Designing a nanobody against a bacterial DUF523 domain-containing protein

The target, a bacterial DUF523 domain-containing protein: MILVSACLIGLKCRYDGTNAFCNELMDFLKDKNYLPVCPEQLGGLPTPRAPAVIVGGDGFDVQKLKARVINEAQEDVTFNFLQGAKKTLELADLFGVERCYLKERSPSCGVNWVYKKEGLSRGCGVTTALLLKNGYAIIGV

The starting nanobody, numbered sequentially along its chain: QLQLVESGGGLVQAGGSMRLSCAASRNIYGLPTGWHRQAPGKQRELVAKIVIGRTDYADSVKGRFTISRDNTKNTVYLQMNSLKVEDTAVYYCAASYNSIRLDYWGQGTQVTVSS

This is the structural model for those sequences.
């Protein structure tokens, strides 16, 4: 079982109501079992929604309650991101996920790159941090 | 255990072109794979990386180098154009089962760019 960010397979679940369809990922997945998730939607956020950035660190700092996720409307959506990460981990455990393909640059799913208050920088998203803490192999797309 | 073997290095004049190949002992489709280089007296640096849907390049090589993959041959390529003397280095192929750290490395191939 492979876990994937749902926008990469064409689900219109990004903050602006678009997808991030990745043709090469779909070709790779064609003969595999996969589970699409959108952690921000699982955490109760709507589509569309105000875009968000991590303030005070990366996803690991959010998991430690040392950083927050703030959207463009100045709302604190940290709880939604944490809940989405938790539900994603629960699904990964339930379905025996062996590897994750997550969208880079996402404040939820970013693997090596994430949007912070100061722009795009090194670090991981909130969901990625929780999955890494639990020993999951993660590839950024 | 994944093994990586580089080939295609050698001597080339500045302004010339060269193609490096990295043959993998197992299927590497879907895995992060890339090229690093180490010049004498310098630290190893990322040159190019390829993963599904994405390529990344060091600023010093953008527009001159192209990473590509042939999944039928389990091979990753680095096409190097407009070579400069400062591109002289040992070039290493690397791959991993995740995007966090590089687990597997080739032995390296020397690229020497003469003026």
């Amino acid at each position: 079982m492979i876990l994937v960010s749902a926008c990469l397979i064409g689900l219109k679940c990004r903050y602006d109501g678009t997808n991030a369809f990745c043709n090469e990922l779909m070709d790779f997945l064609k003969d595999k079992n996969y589970l699409p998730v959108c952690p921000e939607q699982l955490g109760g956020l709507p589509t569309p929604r105000a875009p968000a950035v991590i303030v005070g660190g990366d996803g690991f700092d959010v998991q430690k309650l040392k950083a927050r996720v703030i959207n463009e409307a100045q709302e604190d959506v940290t709880f939604n991101f944490l809940q989405g990460a938790k539900k994603t981990l629960e699904l990964a455990d339930l379905f025996g996920v062996e590897r994750c393909y997550l969208k880079e640059r996402s404040p939820s799913c970013g693997v090596n790159w994430v949007y912070k208050k100061e722009g795009l920088s090194r670090g991981c998203g909130v969901t990625t941090a929780l999955l890494l803490k639990n020993g999951y192999a993660i590839i950024g797309v | 255990q994944l093994q990586l073997v580089e080939s295609g290095g050698g001597l080339v004049q500045a302004g010339g072109s060269m193609r490096l190949s990295c043959a993998a002992s197992r299927n590497i489709y879907g895995l992060p794979t890339g090229w690093h280089r180490q010049a004498p007296g310098k630290q190893r640096e990322l040159v190019a990386k390829i993963v599904i849907g994405r390529t990344d390049y060091a600023d010093s090589v953008k527009g001159r180098f192209t990473i590509s993959r042939d999944n039928t041959k389990n091979t990753v390529y680095l096409q190097m154009n407009s070579l400069k003397v400062e591109d002289t280095a040992v070039y290493y192929c690397a791959a991993s089962y995740n995007s966090i750290r590089l687990d597997y490395w080739g032995q390296g191939t020397q690229v020497t760019v003469s003026s």

All structures and binding effects below are computed, and would need experiments to confirm them.

1. Here Arg54→His, in CDR2, keeps predicted binding about steady. Arg54 lies close to another positive charge, target Arg105. Histidine removes that pairing and rests against target Val141, while the backbone of binder Tyr97 gains a hydrogen bond to target Arg99. These changes bring no clear benefit, so the starting design remains the baseline, the best design so far and the parent of the next mutant.

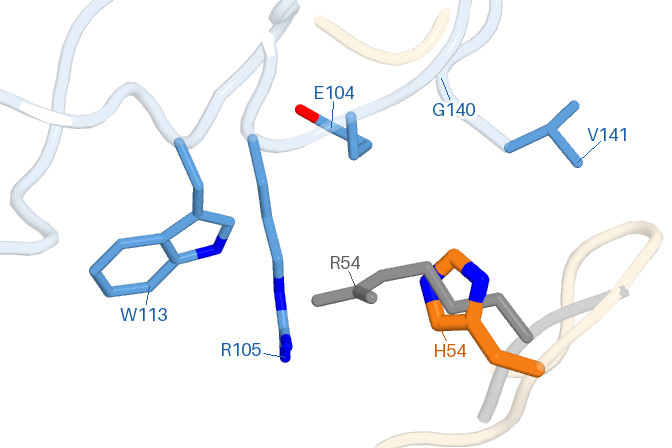
Arg54→His, with the old side chain gray, the new one orange, and target residues including Arg105 and Val141 blue. Each close-up shows one of several predicted models, with close polar atoms joined by dashes; only those that persist from model to model count as bonds in the text.

2. Gly30→Arg with Tyr97→Trp is predicted to make a far worse binder. The backbone of Gly30, in CDR1, hydrogen-bonds to target Tyr101, while Tyr97, in CDR3, only grazes target Arg99, Ala137 and Ile139. The mutant cannot be placed reliably on the target. Arginine may not fit where glycine sits, but either substitution could be responsible.

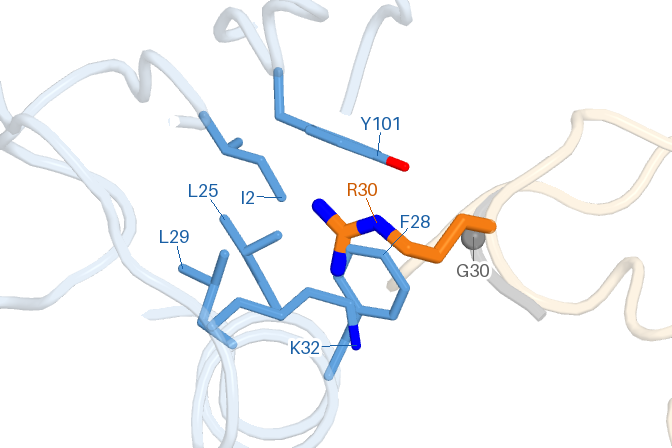
Gly30→Arg, overlaid on the baseline pose near target Leu25, Phe28 and Tyr101.

3. The Arg54→Leu mutant's predicted affinity for the target increases. Leucine removes the charge near target Arg105 and packs against target Glu24, although binder Tyr29 loses hydrogen bonds to target Glu24 and Asp27, and binder Gly53 loses its bond to Glu24. Histidine also relieved the repulsion, so the gain probably owes something to leucine's shape or nonpolar surface. This mutant becomes the baseline.

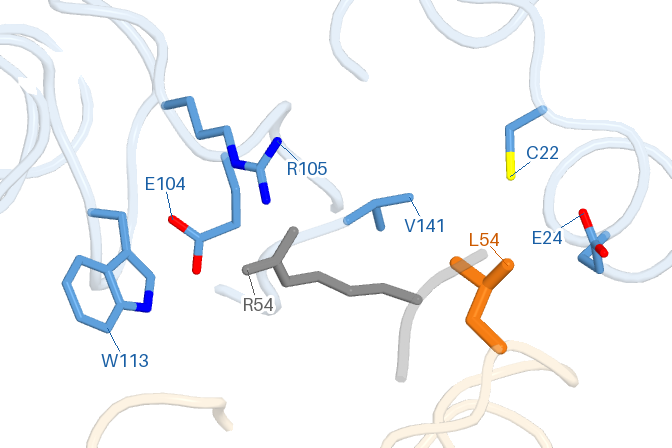
Arg54→Leu beside target Cys22, Glu24, Arg105 and Val141.

4. Here Tyr29→Arg lowers predicted binding. Tyr29, in CDR1, lies against target Phe28. Arginine keeps that contact and adds a salt bridge to target Asp27 and a hydrogen bond to its backbone. CDR2 contacts shift too, with Leu54 trading target Glu24 for Val141. An aromatic ring may suit Phe28 better, and a salt bridge must pay for the water it displaces.

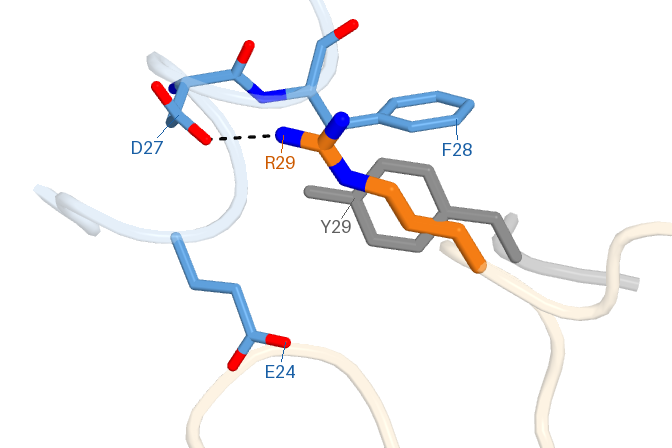
Tyr29→Arg beside target Glu24, Asp27 and Phe28.

5. Tyr29→Phe with Asn98→Leu is expected to give a much poorer binder. In the baseline, Tyr29 contacts target Phe28 and Asn98, in CDR3, contacts target Ala137. Both substitutions strip away polar groups, and no dependable binding arrangement emerges. Losing a hydroxyl looks the milder change, but the two effects cannot be separated.

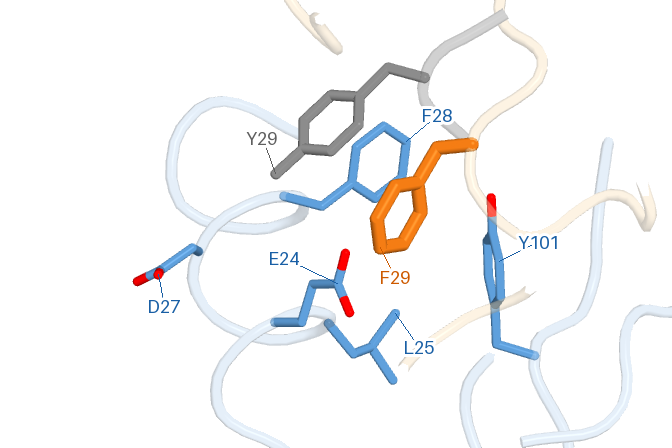
Tyr29→Phe near target Glu24, Asp27 and Phe28.

6. With Ile52→His and Ile100→Ala, computed affinity falls sharply. Ile52, in CDR2, sits against Glu24, Leu25 and Phe28 on a target helix, and Ile100, in CDR3, meets target Leu132. The mutant's position on the target is unresolved. Making one hydrophobic contact more polar while shortening the other plausibly weakens both.

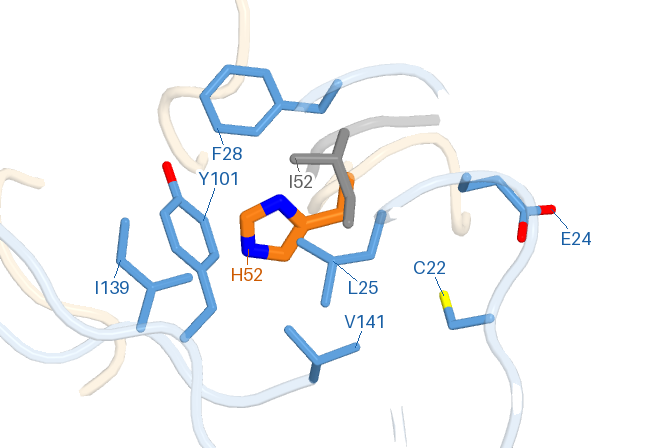
Ile52→His, overlaid on the baseline pose near target Glu24, Leu25 and Phe28.

7. Here Gly53→Tyr greatly lowers predicted binding. This CDR2 glycine only brushes target Glu24. Tyrosine packs against that residue, but the neighbouring binder Leu54 loses its own contact with it. The exchange hardly explains so large a drop; the loop may need glycine's small size or backbone freedom.

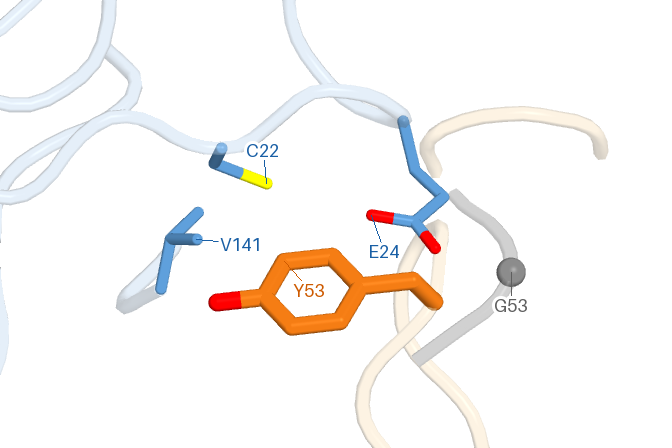
Gly53→Tyr beside target Cys22, Glu24 and Val141.

8. Ser99→Thr is predicted to make a worse binder. Ser99 ties CDR3 to a target strand: its backbone hydrogen-bonds to the backbone of target Ile138 and to nearby Asn112, and it also packs on target Ile139 and bonds to the Gly140 backbone. Threonine keeps only glancing contacts with target Val111, Asn112 and Ile138. Its extra methyl group probably prevents the close approach these bonds require.

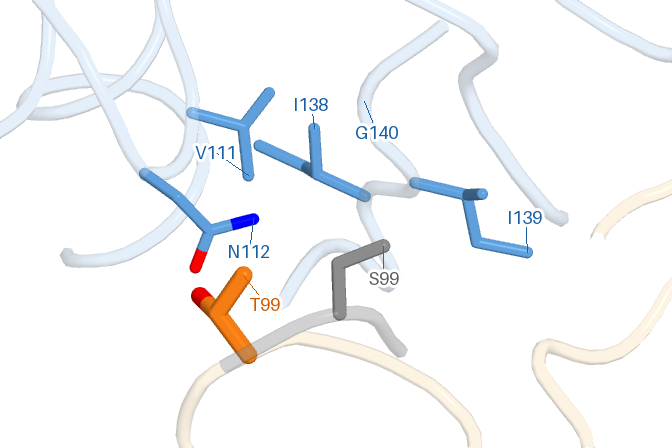
Ser99→Thr among target Asn112, Ile138, Ile139 and Gly140.

9. The modelled affinity of the Leu31→Phe, Ile100→Pro mutant decreases. In CDR1, phenylalanine turns a faint contact with target Arg99 into packing. Proline, however, loses target Leu132, binder Asn98 leaves target Ala137, and binder Ser99 loses its backbone bonds to target Asn112 and Ile138. The pattern suggests that proline distorts CDR3, although it is not tested alone.

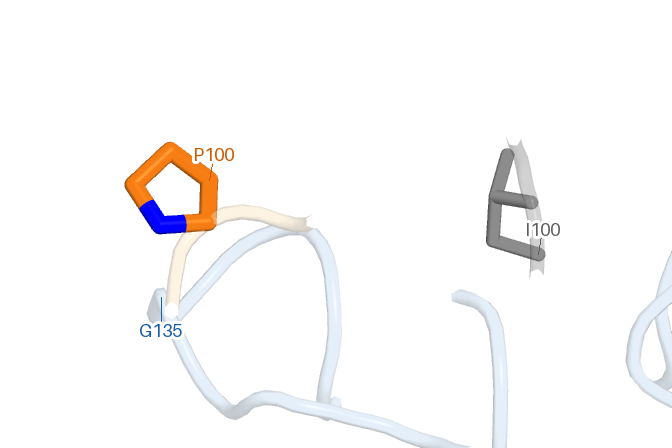
Ile100→Pro near target Gly135, with the baseline binder overlaid on the mutant's pose.

10. Here Pro32→Ser lowers computed binding. The proline ring, in CDR1, rests on target Ile139, which serine scarcely reaches. Binder Tyr29, Ile52 and Tyr97 gain contacts, but Leu54 loses target Glu24 and Ser99 loses its bond to target Asn112. Proline probably supplies both a compact nonpolar surface and useful loop rigidity.

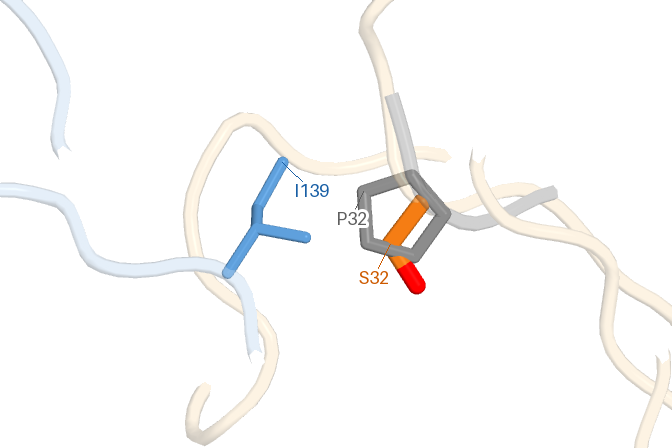
Pro32→Ser beside target Ile139.

11. Ser99→Arg with Ile100→Leu is expected to give a weaker binder. Arginine packs against target Val111 and Leu132 and bonds to the Val111 backbone, but gives up serine's hydrogen bonds along the strand. Leucine makes no lasting contact where isoleucine met target Leu132. The new contacts apparently do not repay these losses.

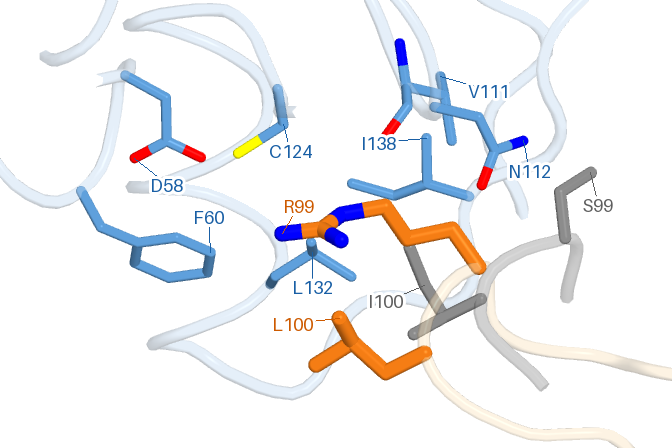
Ser99→Arg and Ile100→Leu near target Val111, Asn112, Leu132 and Ile138.

12. The Ile52→Pro mutant's predicted affinity drops steeply. Isoleucine packs across target Glu24, Leu25 and Phe28, and with proline there is no trustworthy model of the complex. This single substitution shows that position 52 is sensitive, though the cause could be lost hydrophobic packing, a constrained CDR2 backbone, or both.

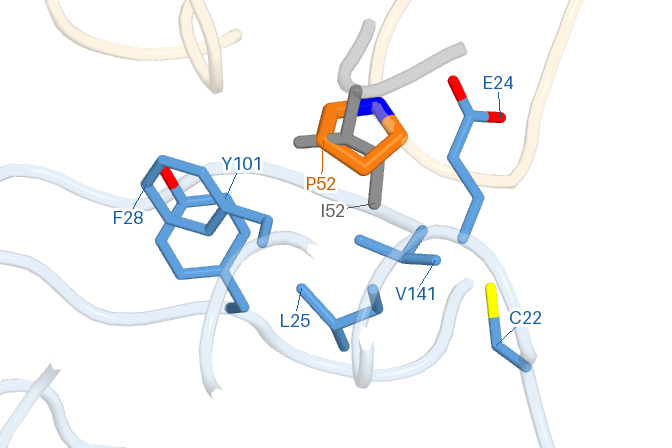
Ile52→Pro near target Glu24, Leu25 and Phe28.

13. Here Tyr29→Lys with Val51→Met strongly lowers predicted binding. Lysine still lies against target Phe28, while position 51, in CDR2, swaps a light touch on target Ile139 for equally light ones on Glu24 and Gly140. Target Glu24 gains bonds to binder Gly53 and Arg69 but loses Leu54. Removing the aromatic ring may again be costly, but the contacts do not explain the size of the fall.

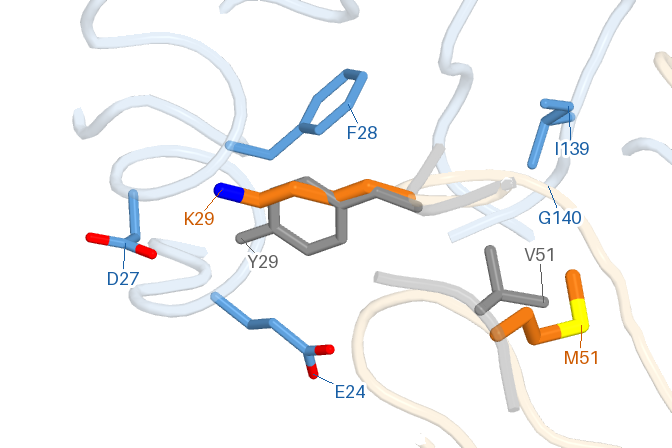
Tyr29→Lys and Val51→Met near target Glu24, Phe28, Ile139 and Gly140.

14. Pro32→Phe with Asn98→Leu is modelled as a far worse binder. The original residues contact target Ile139 and Ala137, respectively, and the mutant finds no convincing placement. Phenylalanine may be too large for proline's site. Both mutants carrying Asn98→Leu fare badly, which casts suspicion on that substitution without isolating it.

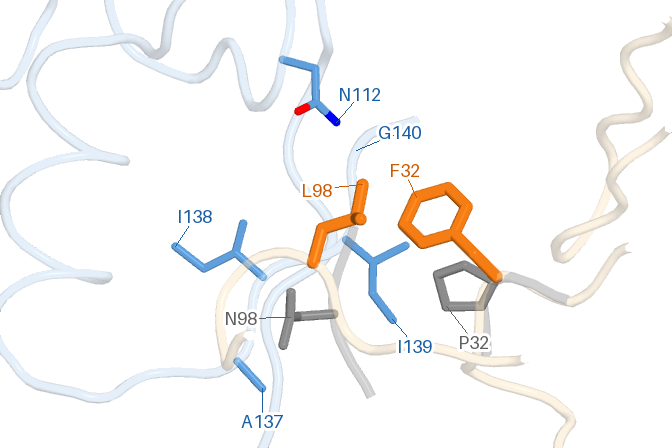
Asn98→Leu and Pro32→Phe, overlaid on the baseline pose near target Ala137, Ile138 and Ile139.

15. With Ser96→Gly and Tyr97→Glu, predicted affinity increases. Where tyrosine only skimmed the surface, Glu97 forms a salt bridge with target Arg99 and hydrogen-bonds to it through its own backbone. Position 96 has no persistent target contact before or after. Charge pairing is the likely explanation, though glycine may help CDR3 adjust. Both substitutions join Leu54 in the baseline.

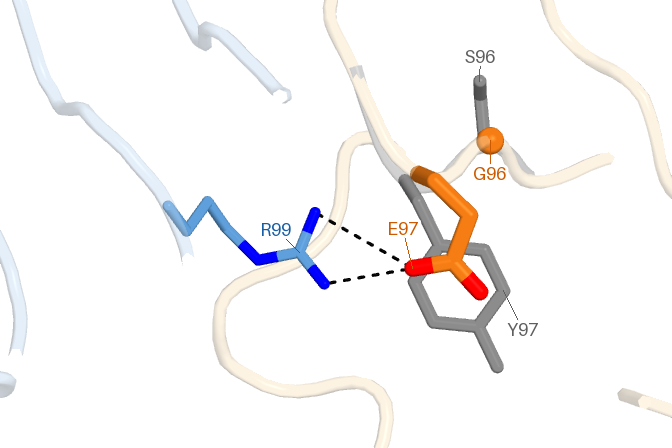
Tyr97→Glu and Ser96→Gly with target Arg99.

16. Here Pro32→Tyr with Ser99→Asp sharply lowers modelled binding. Tyrosine makes little contact with target Ile139, where proline packed. Aspartate keeps much of serine's bonding but puts a negative charge near target Glu104. Although binder Lys49 gains a salt bridge to that glutamate, Glu97 loses its backbone bond to target Arg99 and Asn98 loses contact with target Ile138. Repulsion and a poorly fitting ring may both contribute.

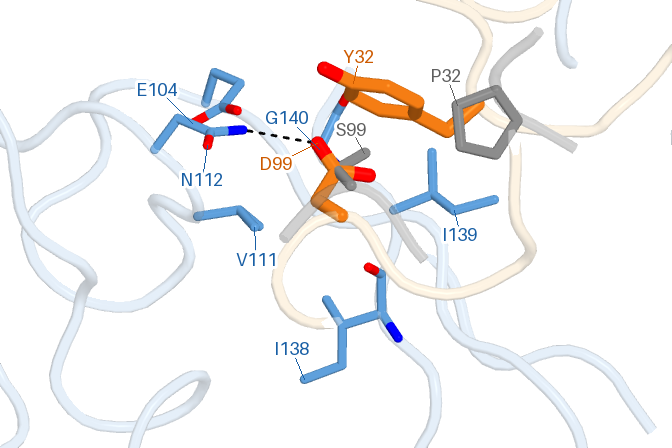
Ser99→Asp and Pro32→Tyr near target Glu104, Asn112, Ile138 and Ile139.

17. Gly53→His with Ser99→Tyr is predicted to make a much weaker binder. Rings replace two small residues, one beside target Glu24 and the other bonded along target Ile138 to Gly140. The complex is too uncertain to read contacts from, but crowding would fit the earlier results at both positions.

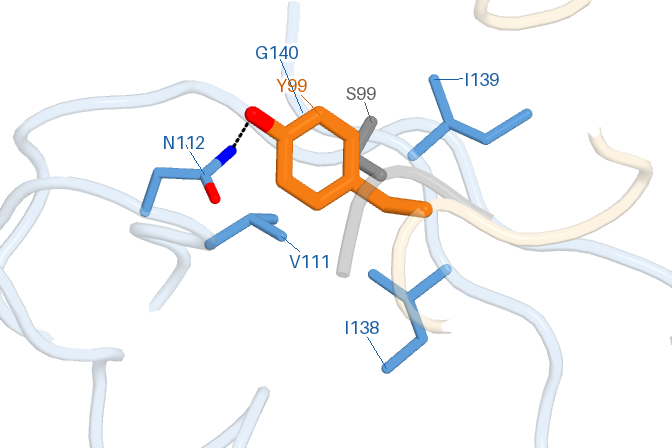
Ser99→Tyr near target Asn112, Ile138, Ile139 and Gly140.

The best design is mutant 15, carrying Arg54→Leu, Ser96→Gly and Tyr97→Glu: QLQLVESGGGLVQAGGSMRLSCAASRNIYGLPTGWHRQAPGKQRELVAKIVIGLTDYADSVKGRFTISRDNTKNTVYLQMNSLKVEDTAVYYCAAGENSIRLDYWGQGTQVTVSS

It is predicted to bind far better than the starting nanobody, and its interface is modelled with moderate confidence.

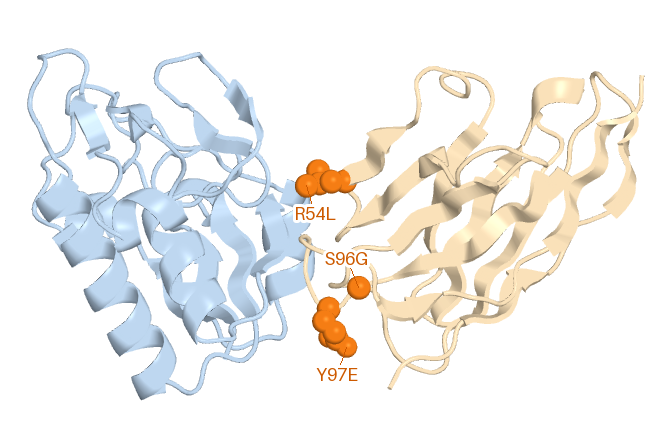
The final complex, with the target pale blue, the binder pale orange and the side chains that differ from the start as orange spheres.

Against the target helix bearing Glu24, Leu25 and Phe28, the predictions favor uncharged packing: an aromatic Tyr29 on Phe28, a hydrophobic Ile52 across all three, and Leu54 against target Cys22 and Glu24. They also favor keeping glycine at binder position 53 and, less certainly, at position 30, whose backbone bonds to target Tyr101.

Along the target strand from Ile138 to Gly140, they favor compact residues, with Pro32 on target Ile139 and a small, unbranched Ser99 supplying hydrogen bonds. On either side of the serine, Asn98 meets target Ala137 and Ile138, and Ile100 meets target Leu132, though neither binder position is varied alone. An acidic residue at binder position 97, tested only together with Gly96, complements target Arg99.

The predictions argue against positive side chains at binder position 29, bulky ones at 32 and 53, anything larger than serine at 99, and proline at 52 or, probably, 100. Several mutants gain contacts and still lose predicted affinity, so a new salt bridge looks most useful when the existing packing and backbone bonds survive.